# Editing a minibinder against a Neptunomonas UTRA domain

A phenylalanine juts from a β-strand of the target, a UTRA domain-containing protein from Neptunomonas, flanked by a leucine and an isoleucine. A 78-residue minibinder pairs a strand with this one and lays a helix over those side chains.

Target sequence: MQKNVTAKQVVRHLQSAIKLGQLDSGDKLPSERVLSEQLGTTRVTIREALKTLESDGLIFRSNRRGWFVNTRRISYNPSRSGFYMDYVAEQGFVPFSKQLSFEQVSANAELASIFGIDEGTPIARLSRIRGVDGRPVYVETIYLNMALLPDILQCDLSRSVSEVVKGHYAFEYAANHFDIRVGTLSDDQAAQLYAPLNFNCLTISRTVKNQHQQVFEYDLEYWRHDVLSLNFSIDQ

Starting binder: MNKEEKKRFKKMKKEFKEDLKELQKDLDNGKSILEILEELIKRYKEKVKKFGLEDLPFTTKVTFQSGKDSIKLTVDNK

Here is the predicted structure of the unmutated complex.
Amino acid sequence: MQKNVTAKQVVRHLQSAIKLGQLDSGDKLPSERVLSEQLGTTRVTIREALKTLESDGLIFRSNRRGWFVNTRRISYNPSRSGFYMDYVAEQGFVPFSKQLSFEQVSANAELASIFGIDEGTPIARLSRIRGVDGRPVYVETIYLNMALLPDILQCDLSRSVSEVVKGHYAFEYAANHFDIRVGTLSDDQAAQLYAPLNFNCLTISRTVKNQHQQVFEYDLEYWRHDVLSLNFSIDQ
Amino acid sequence: MNKEEKKRFKKMKKEFKEDLKELQKDLDNGKSILEILEELIKRYKEKVKKFGLEDLPFTTKVTFQSGKDSIKLTVDNK
């Protein structure tokens, strides 16, 4: 008599294998066919279980190469961490950045309110995908007040916006207001990050004032929920 | 820490677990992570003072780690 192996049972089996170290961080999982044979169930059931594990952040899909056990999380402290390229490298990751666009746009009502400018005012928008070890982990959009940062569109911001703003424009990042929440990746963001539709994200926004109390930068970051830990220290 | 200080530390952590449950519920109900962190620090320092531990050298690490349906808040002391 054949027992009916459910997707929930497959999920529990693979969770245990990861917890007990039978599948280590970064390991490639067996193919769907092999798992189906090993666990005595259909490939449809295996696929359902793998999507649940992906949603839970235990595994990820690597661009047509199959399924992998998720790796350790990037640690981030908004109060202490430097810019992306440095703080991930300090943790032993190999960072990359892929610029999507850098162009002038018209401020909508929300951006106009944030910057204290009129709706329709030209501002700069930088959009990019960033990642570690060949894996994209977040997308960001950075808005910059062009009136305060003349010729910013001609600058190379690929390494760091703050290095250029501090060095070329002599602005301080004098006040940083962060808002950090759970969200859901848009369809485009999910595609860019090789995530399933409706995948949860950690949204980090930052509004920056210079030493003259002028808002010159507004950042929006959308991180896969399974790659980042926010870590803070309280000293006695 | 001597034995008495370790005993007070253990009692403080046990009592602080109820605060963590409340903060986890607030986080689940949509309060921002930075608001939760601010309240956590306030309550934690009140507990450290209540148990006479404010002069001991330890560091407390607070982690927010997102999952499928919620953010998990954990607190570790060293």
């Amino acid at each position: 008599m054949q027992k009916n192996v459910t997707a929930k049972q497959v999920v529990r089996h693979l969770q245990s294998a990861i917890k007990l170290g039978q599948l280590d961080s970064g390991d490639k999982l067996p193919s769907e066919r092999v798992l189906s044979e090993q666990l005595g169930t259909t490939r449809v059931t295996i696929r359902e279980a793998l999507k649940t594990l992906e949603s839970d952040g235990l595994i990820f899909r690597s661009n047509r190469r199959g399924w992998f056990v998720n790796t350790r999380r990037i640690s981030y402290n908004p109060s202490r961490s430097g810019f992306y390229m440095d703080y991930v490298a300090e943790q032993g990751f190999v960072p990359f950045s892929k610029q999507l666009s850098f162009e002038q746009v018209s401020a909508n009502a929300e951006l106009a309110s944030i910057f204290g400018i009129d709706e329709g005012t030209p501002i700069a928008r930088l959009s990019r995908i960033r990642g570690v070890d060949g894996r994209p982990v977040y997308v960001e959009t950075i808005y910059l007040n062009m009136a305060l940062l003349p010729d910013i569109l001609q600058c190379d911001l690929s390494r760091s916006v703050s290095e250029v703003v501090k060095g070329h424009y002599a602005f301080e990042y004098a006040a940083n207001h962060f808002d950090i929440r759970v969200g859901t990746l848009s369809d485009d963001q999910a595609a860019q990050l090789y995530a399933p539709l409706n995948f949860n994200c950690l949204t980090i926004s930052r509004t920056v004032k210079n030493q003259h109390q002028q808002v010159f930068e507004y950042d929006l970051e959308y991180w896969r929920h399974d790659v980042l830990s926010l870590n803070f220290s309280i000293d006695q | 820490m001597n034995k008495e200080e370790k005993k007070r530390f253990k009692k403080m952590k046990k009592e602080f677990k109820e605060d963590l449950k409340e903060l986890q519920k607030d986080l689940d109900n949509g309060k921002s992570i930075l608001e939760i962190l601010e309240e956590l620090i306030k309550r934690y320092k009140e507990k450290v003072k209540k148990f006479g531990l404010e002069d001991l050298p330890f560091t407390t690490k607070v982690t927010f780690q997102s999952g499928k349906d919620s953010i998990k808040l954990t607190v570790d002391n060293k």

Every structure and every change in binding described here is computed, not measured. Each mutant edits the binder and is compared with the current lead, initially the starting design.

## 1. p.Asp69Glu

Binder Asp69 sits in the loop after the first strand and only grazes target Asn200. Variant p.Asp69Glu is predicted to be strongly affinity-lowering and is dropped. The mutant cannot be placed reliably on the target, so contacts offer no explanation. Since the charge is unchanged, the longer side chain may upset the loop's shape.

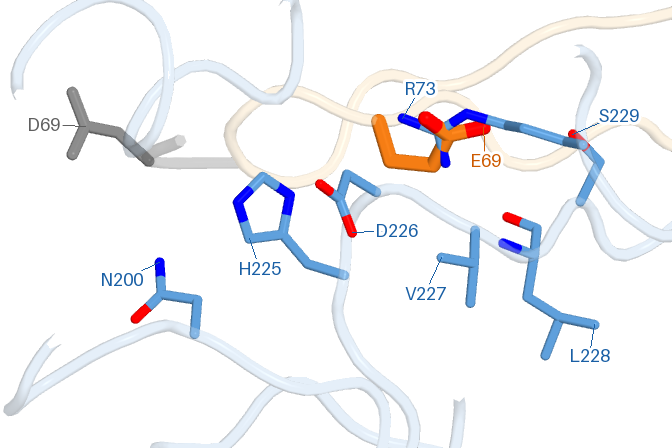
p.Asp69Glu laid onto the earlier design's pose near target Arg73, Asn200 and His225, with the old side chain gray, the new one orange and target residues blue. Here and below, any dashes link polar atoms that lie close in one sampled model; only those that persist from model to model count as bonds in the text.

## 2. p.Leu37Tyr

Binder Leu37, on the second helix, rests against that central phenylalanine, target Phe232. The predicted affinity of p.Leu37Tyr comes out ahead, making it the current lead. Tyrosine keeps the contact, and its ring probably offers the phenylalanine a broader surface. Elsewhere, binder Tyr44 reaches target Ile234, and binder Lys61 hydrogen-bonds to target Ser233.

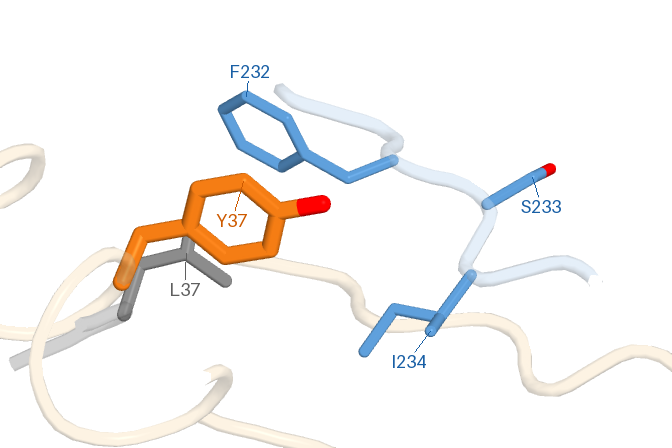
p.Leu37Tyr beside target Phe232, Ser233 and Ile234.

## 3. p.Ser66Ala

Binder Ser66 ends the first strand. It hydrogen-bonds to target Arg73 through both backbone and side chain, and lies against target His225, bonding to its backbone. In the model, p.Ser66Ala makes the binder bind better, and it is carried forward. Alanine keeps the backbone bond to Arg73 and the His225 contact while also touching target Leu202. A methyl group may suit this partly nonpolar spot better than a hydroxyl, which is costly to strip of water.

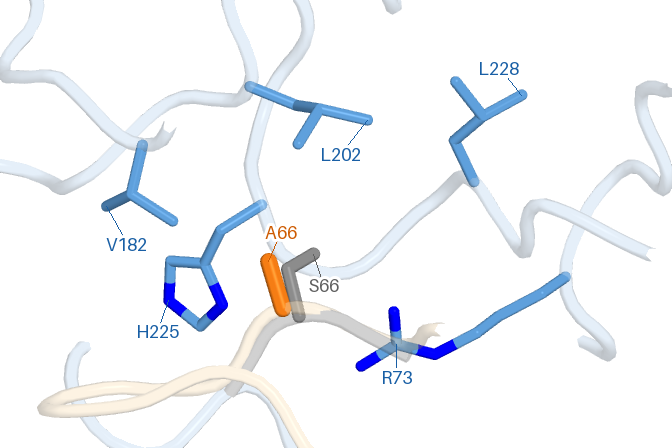
p.Ser66Ala among target Arg73, Leu202 and His225.

## 4. p.Ser32Asn

Binder Ser32, just before the second helix, hydrogen-bonds to target Asp179. Variant p.Ser32Asn is predicted to be affinity-enhancing and becomes the current lead. Asparagine lies against Asp179 and bonds to the backbone of target Phe178 and Ile180. An amide can both donate and accept hydrogen bonds, which likely suits this exposed strand edge. Binder Tyr44 loses touch with target Ile234.

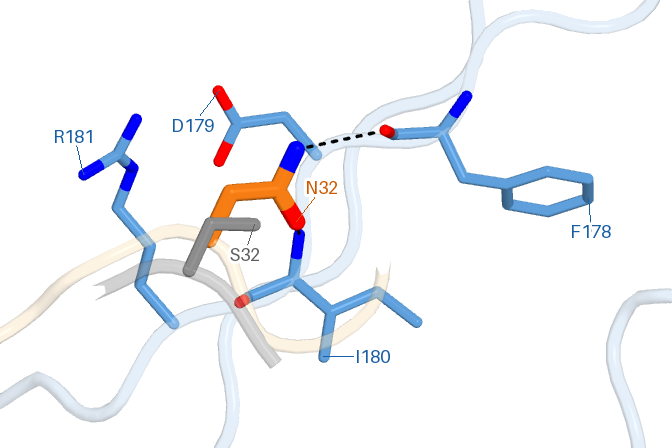
p.Ser32Asn alongside target Phe178, Asp179 and Ile180.

## 5. p.Asn32Met

Methionine now replaces binder Asn32, the amide bonded to the backbone of target Phe178 and Ile180. Set against the current lead, the computed affinity of p.Asn32Met falls behind, so asparagine stays. Methionine touches target Asp179 and Arg181 but cannot replace those bonds. Backbone bonds from binder Gly30 to Arg181 and binder Ile33 to Ile180 also vanish, suggesting that asparagine holds the whole segment in place.

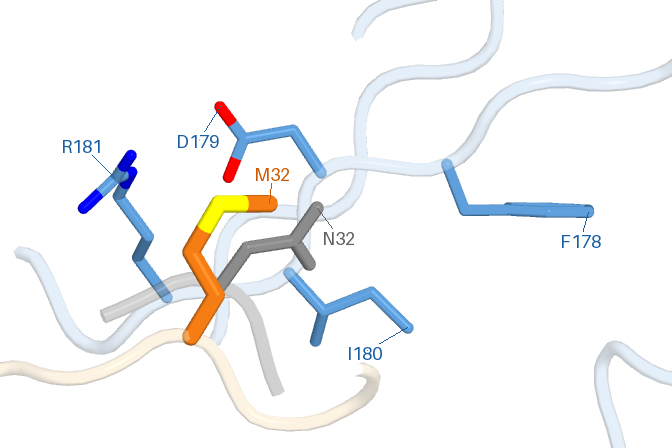
p.Asn32Met alongside target Phe178, Asp179, Ile180 and Arg181.

## 6. p.Ala66Asn

Binder Ala66 touches target His225 and makes a backbone bond to target Arg73. With p.Ala66Asn, the binder is predicted to bind far worse, and alanine is retained. The His225 contact survives, but the Arg73 bond goes, as does the backbone bond from binder Lys68 to target Asn200. A polar amide so close to the main chain may fit poorly here and displace the loop.

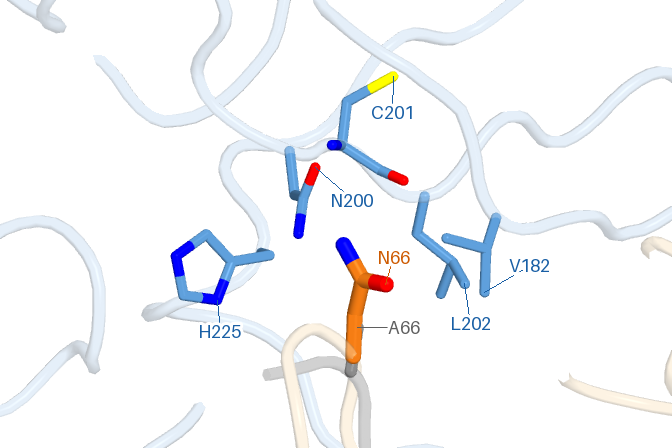
p.Ala66Asn near target Asn200, Leu202 and His225.

## 7. p.Leu34Tyr + p.Phe58Trp + p.Phe64Tyr

Binder Leu34, on the second helix, meets target Phe178, Ile180 and Phe232. Binder Phe58, in a loop, touches target Gln236, while binder Phe64 pairs with the backbone of target Leu230 and covers Leu230 and Phe232. This variant is predicted to be affinity-lowering and is set aside.

Tyr34 adds a contact with target Pro78 and a hydrogen bond to target Ser79, and the other new rings keep their partners. Binder Thr60 gains target Ile234, while binder Ile33 loses Leu230. Crowding or a buried hydroxyl could be responsible, but no single edit can be blamed.

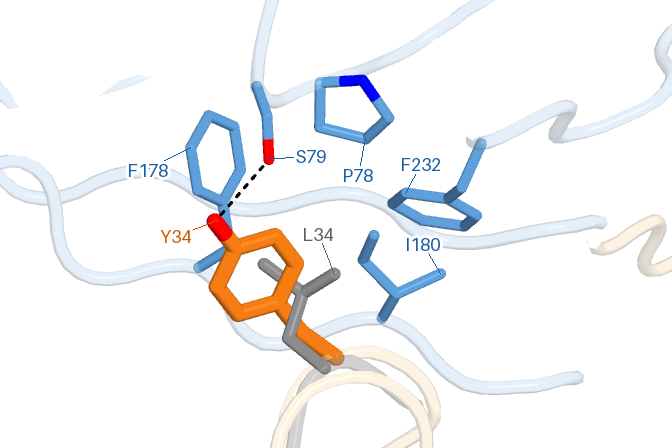
p.Leu34Tyr among target Pro78, Ser79, Phe178, Ile180 and Phe232.

## 8. p.Leu34Met

Here binder Leu34 changes alone, in its nook among target Phe178, Ile180 and Phe232. The predicted affinity of p.Leu34Met exceeds that of the current lead, which it replaces. Methionine keeps those partners and extends to target Pro78, although binder Gln65 loses its hydrogen bond to target Ser229. The flexible, unbranched chain probably fills this hydrophobic space more fully.

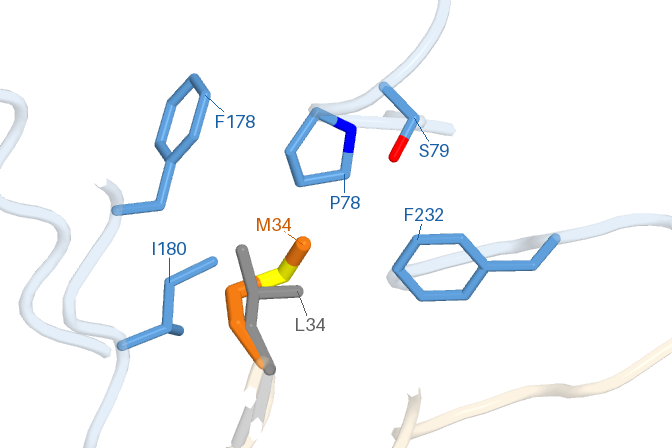
p.Leu34Met among target Pro78, Phe178, Ile180 and Phe232.

## 9. p.Ile41Lys + p.Gly67Ser + p.Ser70Gly

Binder Ile41, on the second helix, leans on target Ile234. In the binder's loop, Gly67 brushes target Asn200 and His225, and Ser70 has no stable partner. Together these edits are predicted to make the binder bind better, and all are kept.

Lys41 still meets Ile234, presumably through its hydrocarbon stem. Ser67 makes a backbone bond to Asn200, while Gly70 skims Asn200 and target Val182. Glycine might ease the turn, but this mutant cannot apportion credit.

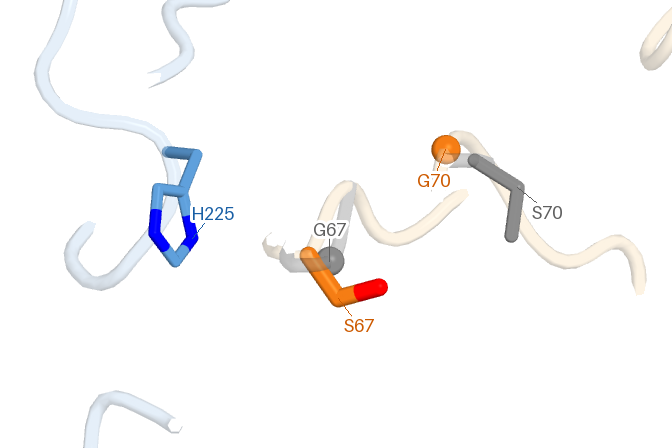
p.Gly67Ser + p.Ser70Gly, with target His225.

## 10. p.Tyr37Phe

This edit removes the hydroxyl from binder Tyr37, whose ring lies against target Phe232. Variant p.Tyr37Phe is predicted to be affinity-preserving, and the current lead stands. Phenylalanine touches both Phe232 and target Ile234. The hydroxyl appears dispensable, which points to the ring as the useful part.

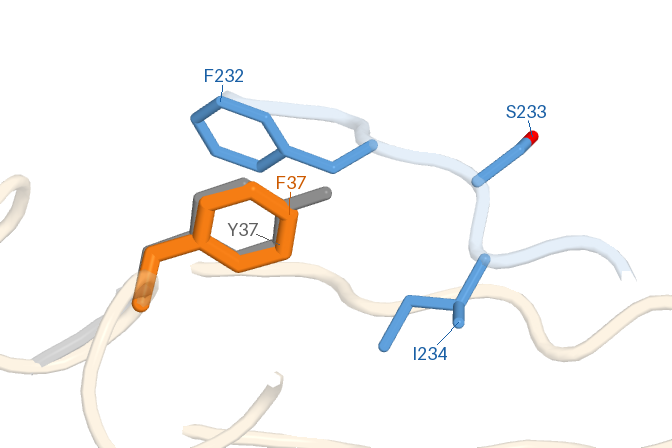
p.Tyr37Phe beside target Phe232 and Ile234.

## 11. p.Asp69Ile

Binder Asp69, still at the fringe of target Asn200, is exchanged for a branched hydrophobic residue. The computed affinity of p.Asp69Ile comes out behind, so aspartate remains. Isoleucine finds no lasting partner. Binder Tyr37 and Gln65 gain contacts, but binder Asn32, Ala66 and Ser67 lose hydrogen bonds to target Phe178, Arg73 and Asn200, respectively. Aspartate often stabilizes turns, and such a role would fit both this result and the glutamate one.

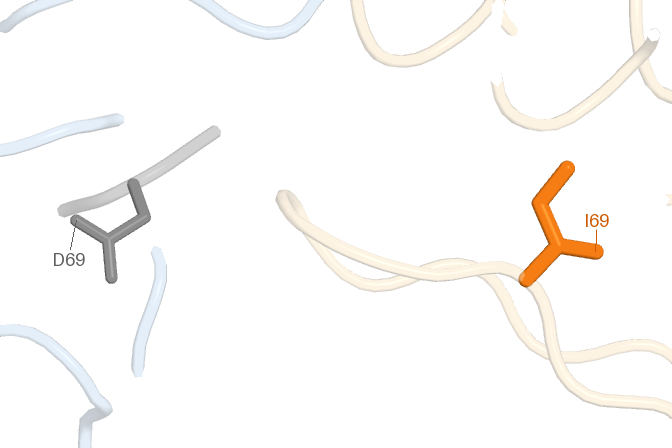
p.Asp69Ile with the old binder laid onto the new pose and no target residue near enough to draw.

## 12. p.Ala66Lys

Binder Ala66, against target His225 and backbone-bonded to target Arg73, gives way to a long, charged residue. The model has p.Ala66Lys binding about as well as the current lead, and it is not adopted. Lysine keeps both interactions and reaches target Asn200, while binder Gln65 bonds to target Ser229. However, binder Ser67 loses its Asn200 bond, and binder Lys68 loses target Ser55 and its salt bridge to target Asp56. Size alone therefore cannot explain the asparagine result; lysine's slender stem may carry its polar end clear.

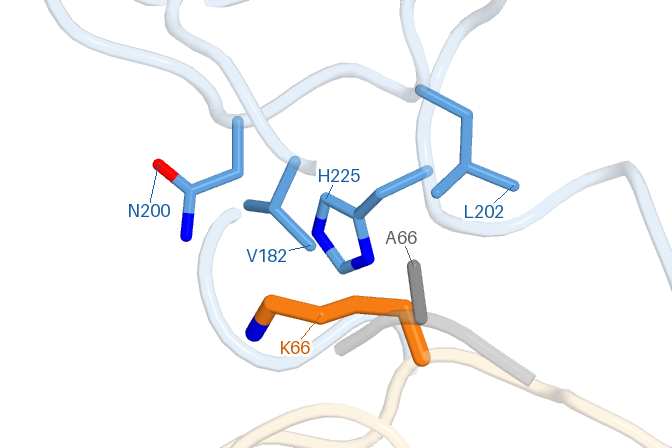
p.Ala66Lys near target Asn200, Leu202 and His225.

## 13. p.Leu56Val

Binder Leu56 lies in a loop, scarcely reaching target Gln236. Variant p.Leu56Val is predicted to be affinity-preserving and is not taken up. Valine is just as peripheral, so the shorter side chain probably has little to lose.

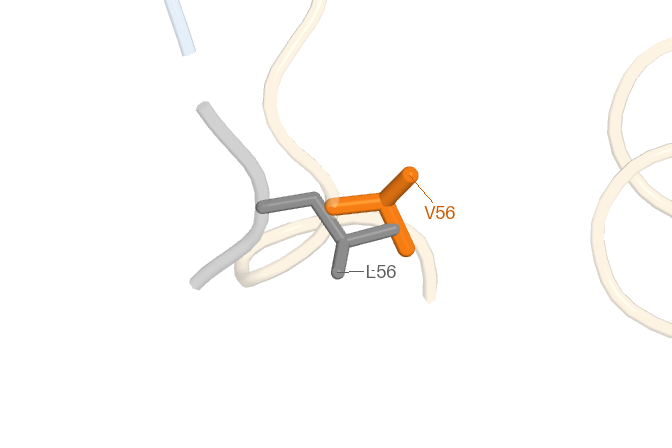
p.Leu56Val, with no target residue near enough to draw.

## 14. p.Ser67Gly

This edit reverts binder Ser67, whose backbone bonds to target Asn200. The predicted affinity of p.Ser67Gly comes out even, and serine stays. Glycine makes the same bond, so the serine side chain seems unnecessary. The gain in mutant 9 more likely comes from binder Lys41, Gly70 or both.

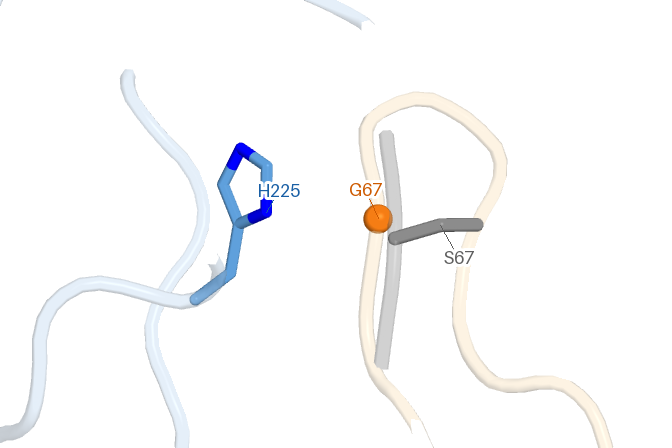
p.Ser67Gly near target His225.

## 15. p.Ile33Val + p.Phe58Leu + p.Phe64Leu

Binder Ile33 begins the second helix, touching target Ile180 and Leu230. Binder Phe58 meets target Gln236, and binder Phe64 covers target Leu230 and Phe232. With all three made smaller, the binder is predicted to bind much as before, and the current lead is unchanged.

Each position keeps its backbone pairing. Val33 loses Leu230, while binder Tyr37 gains target Ile234 and binder Gln65 engages target Ser229. Smaller hydrophobic residues seem tolerated, although opposing effects could be cancelling.

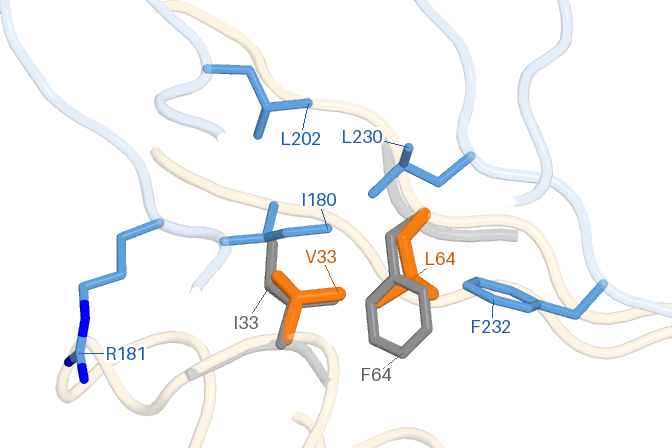
p.Phe64Leu + p.Ile33Val around target Ile180, Leu230 and Phe232.

## 16. p.Tyr37Trp

A larger ring replaces binder Tyr37 against target Phe232. Variant p.Tyr37Trp is predicted to be affinity-preserving, so tyrosine remains. Tryptophan spans Phe232 and target Ile234 without evident benefit, suggesting that a single aromatic ring is enough.

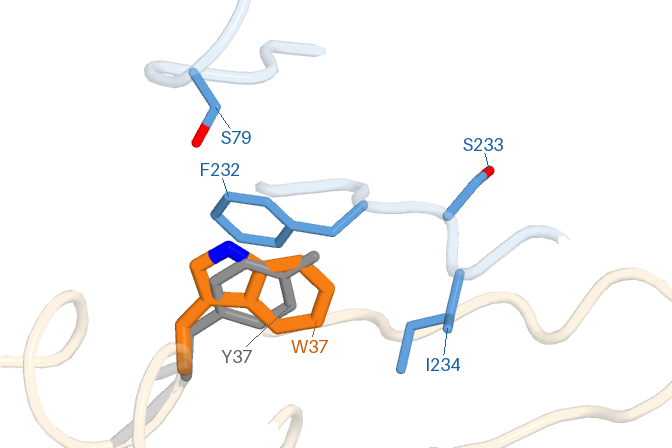
p.Tyr37Trp near target Ser79, Phe232 and Ile234.

## The resulting design

The best design overall is mutant 9, which carries p.Ser32Asn + p.Leu34Met + p.Leu37Tyr + p.Ile41Lys + p.Ser66Ala + p.Gly67Ser + p.Ser70Gly. Its interface is modelled with confidence, and it is predicted to bind far better than the starting design.

Final binder: MNKEEKKRFKKMKKEFKEDLKELQKDLDNGKNIMEIYEELKKRYKEKVKKFGLEDLPFTTKVTFQASKDGIKLTVDNK

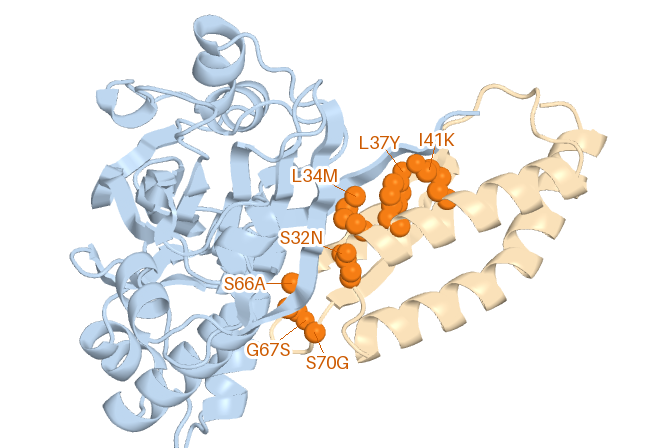
The final complex, with the target pale blue, the binder pale orange and side chains that differ from the start as orange spheres.

## What this target wants

The predictions favor a binder that satisfies exposed backbone and covers the hydrophobic side chains beside it. Binder residues 58, 60, 62 and 64 pair with target Gln236, Ile234, Phe232 and Leu230, while binder residue 33 pairs with target Ile180.

On the binder's helix, the favored choices are an aromatic ring at 37 against target Phe232 and methionine at 34, reaching target Pro78 and Phe178. Just before the helix, asparagine at 32 suits the target's strand edge. Smaller hydrophobic residues at binder positions 33, 58 and 64 are tolerated together. Alanine is favored at binder position 66, beside target His225, with lysine comparable, and aspartate is best retained at 69 despite its slight contact.

In the binder, the predictions argue against methionine at 32, asparagine at 66, glutamate or isoleucine at 69, and enlarging 34, 58 and 64 together. Extra contacts alone do not guarantee a predicted gain, and the clearest losses at 32 and 66 come with the loss of nearby backbone hydrogen bonds.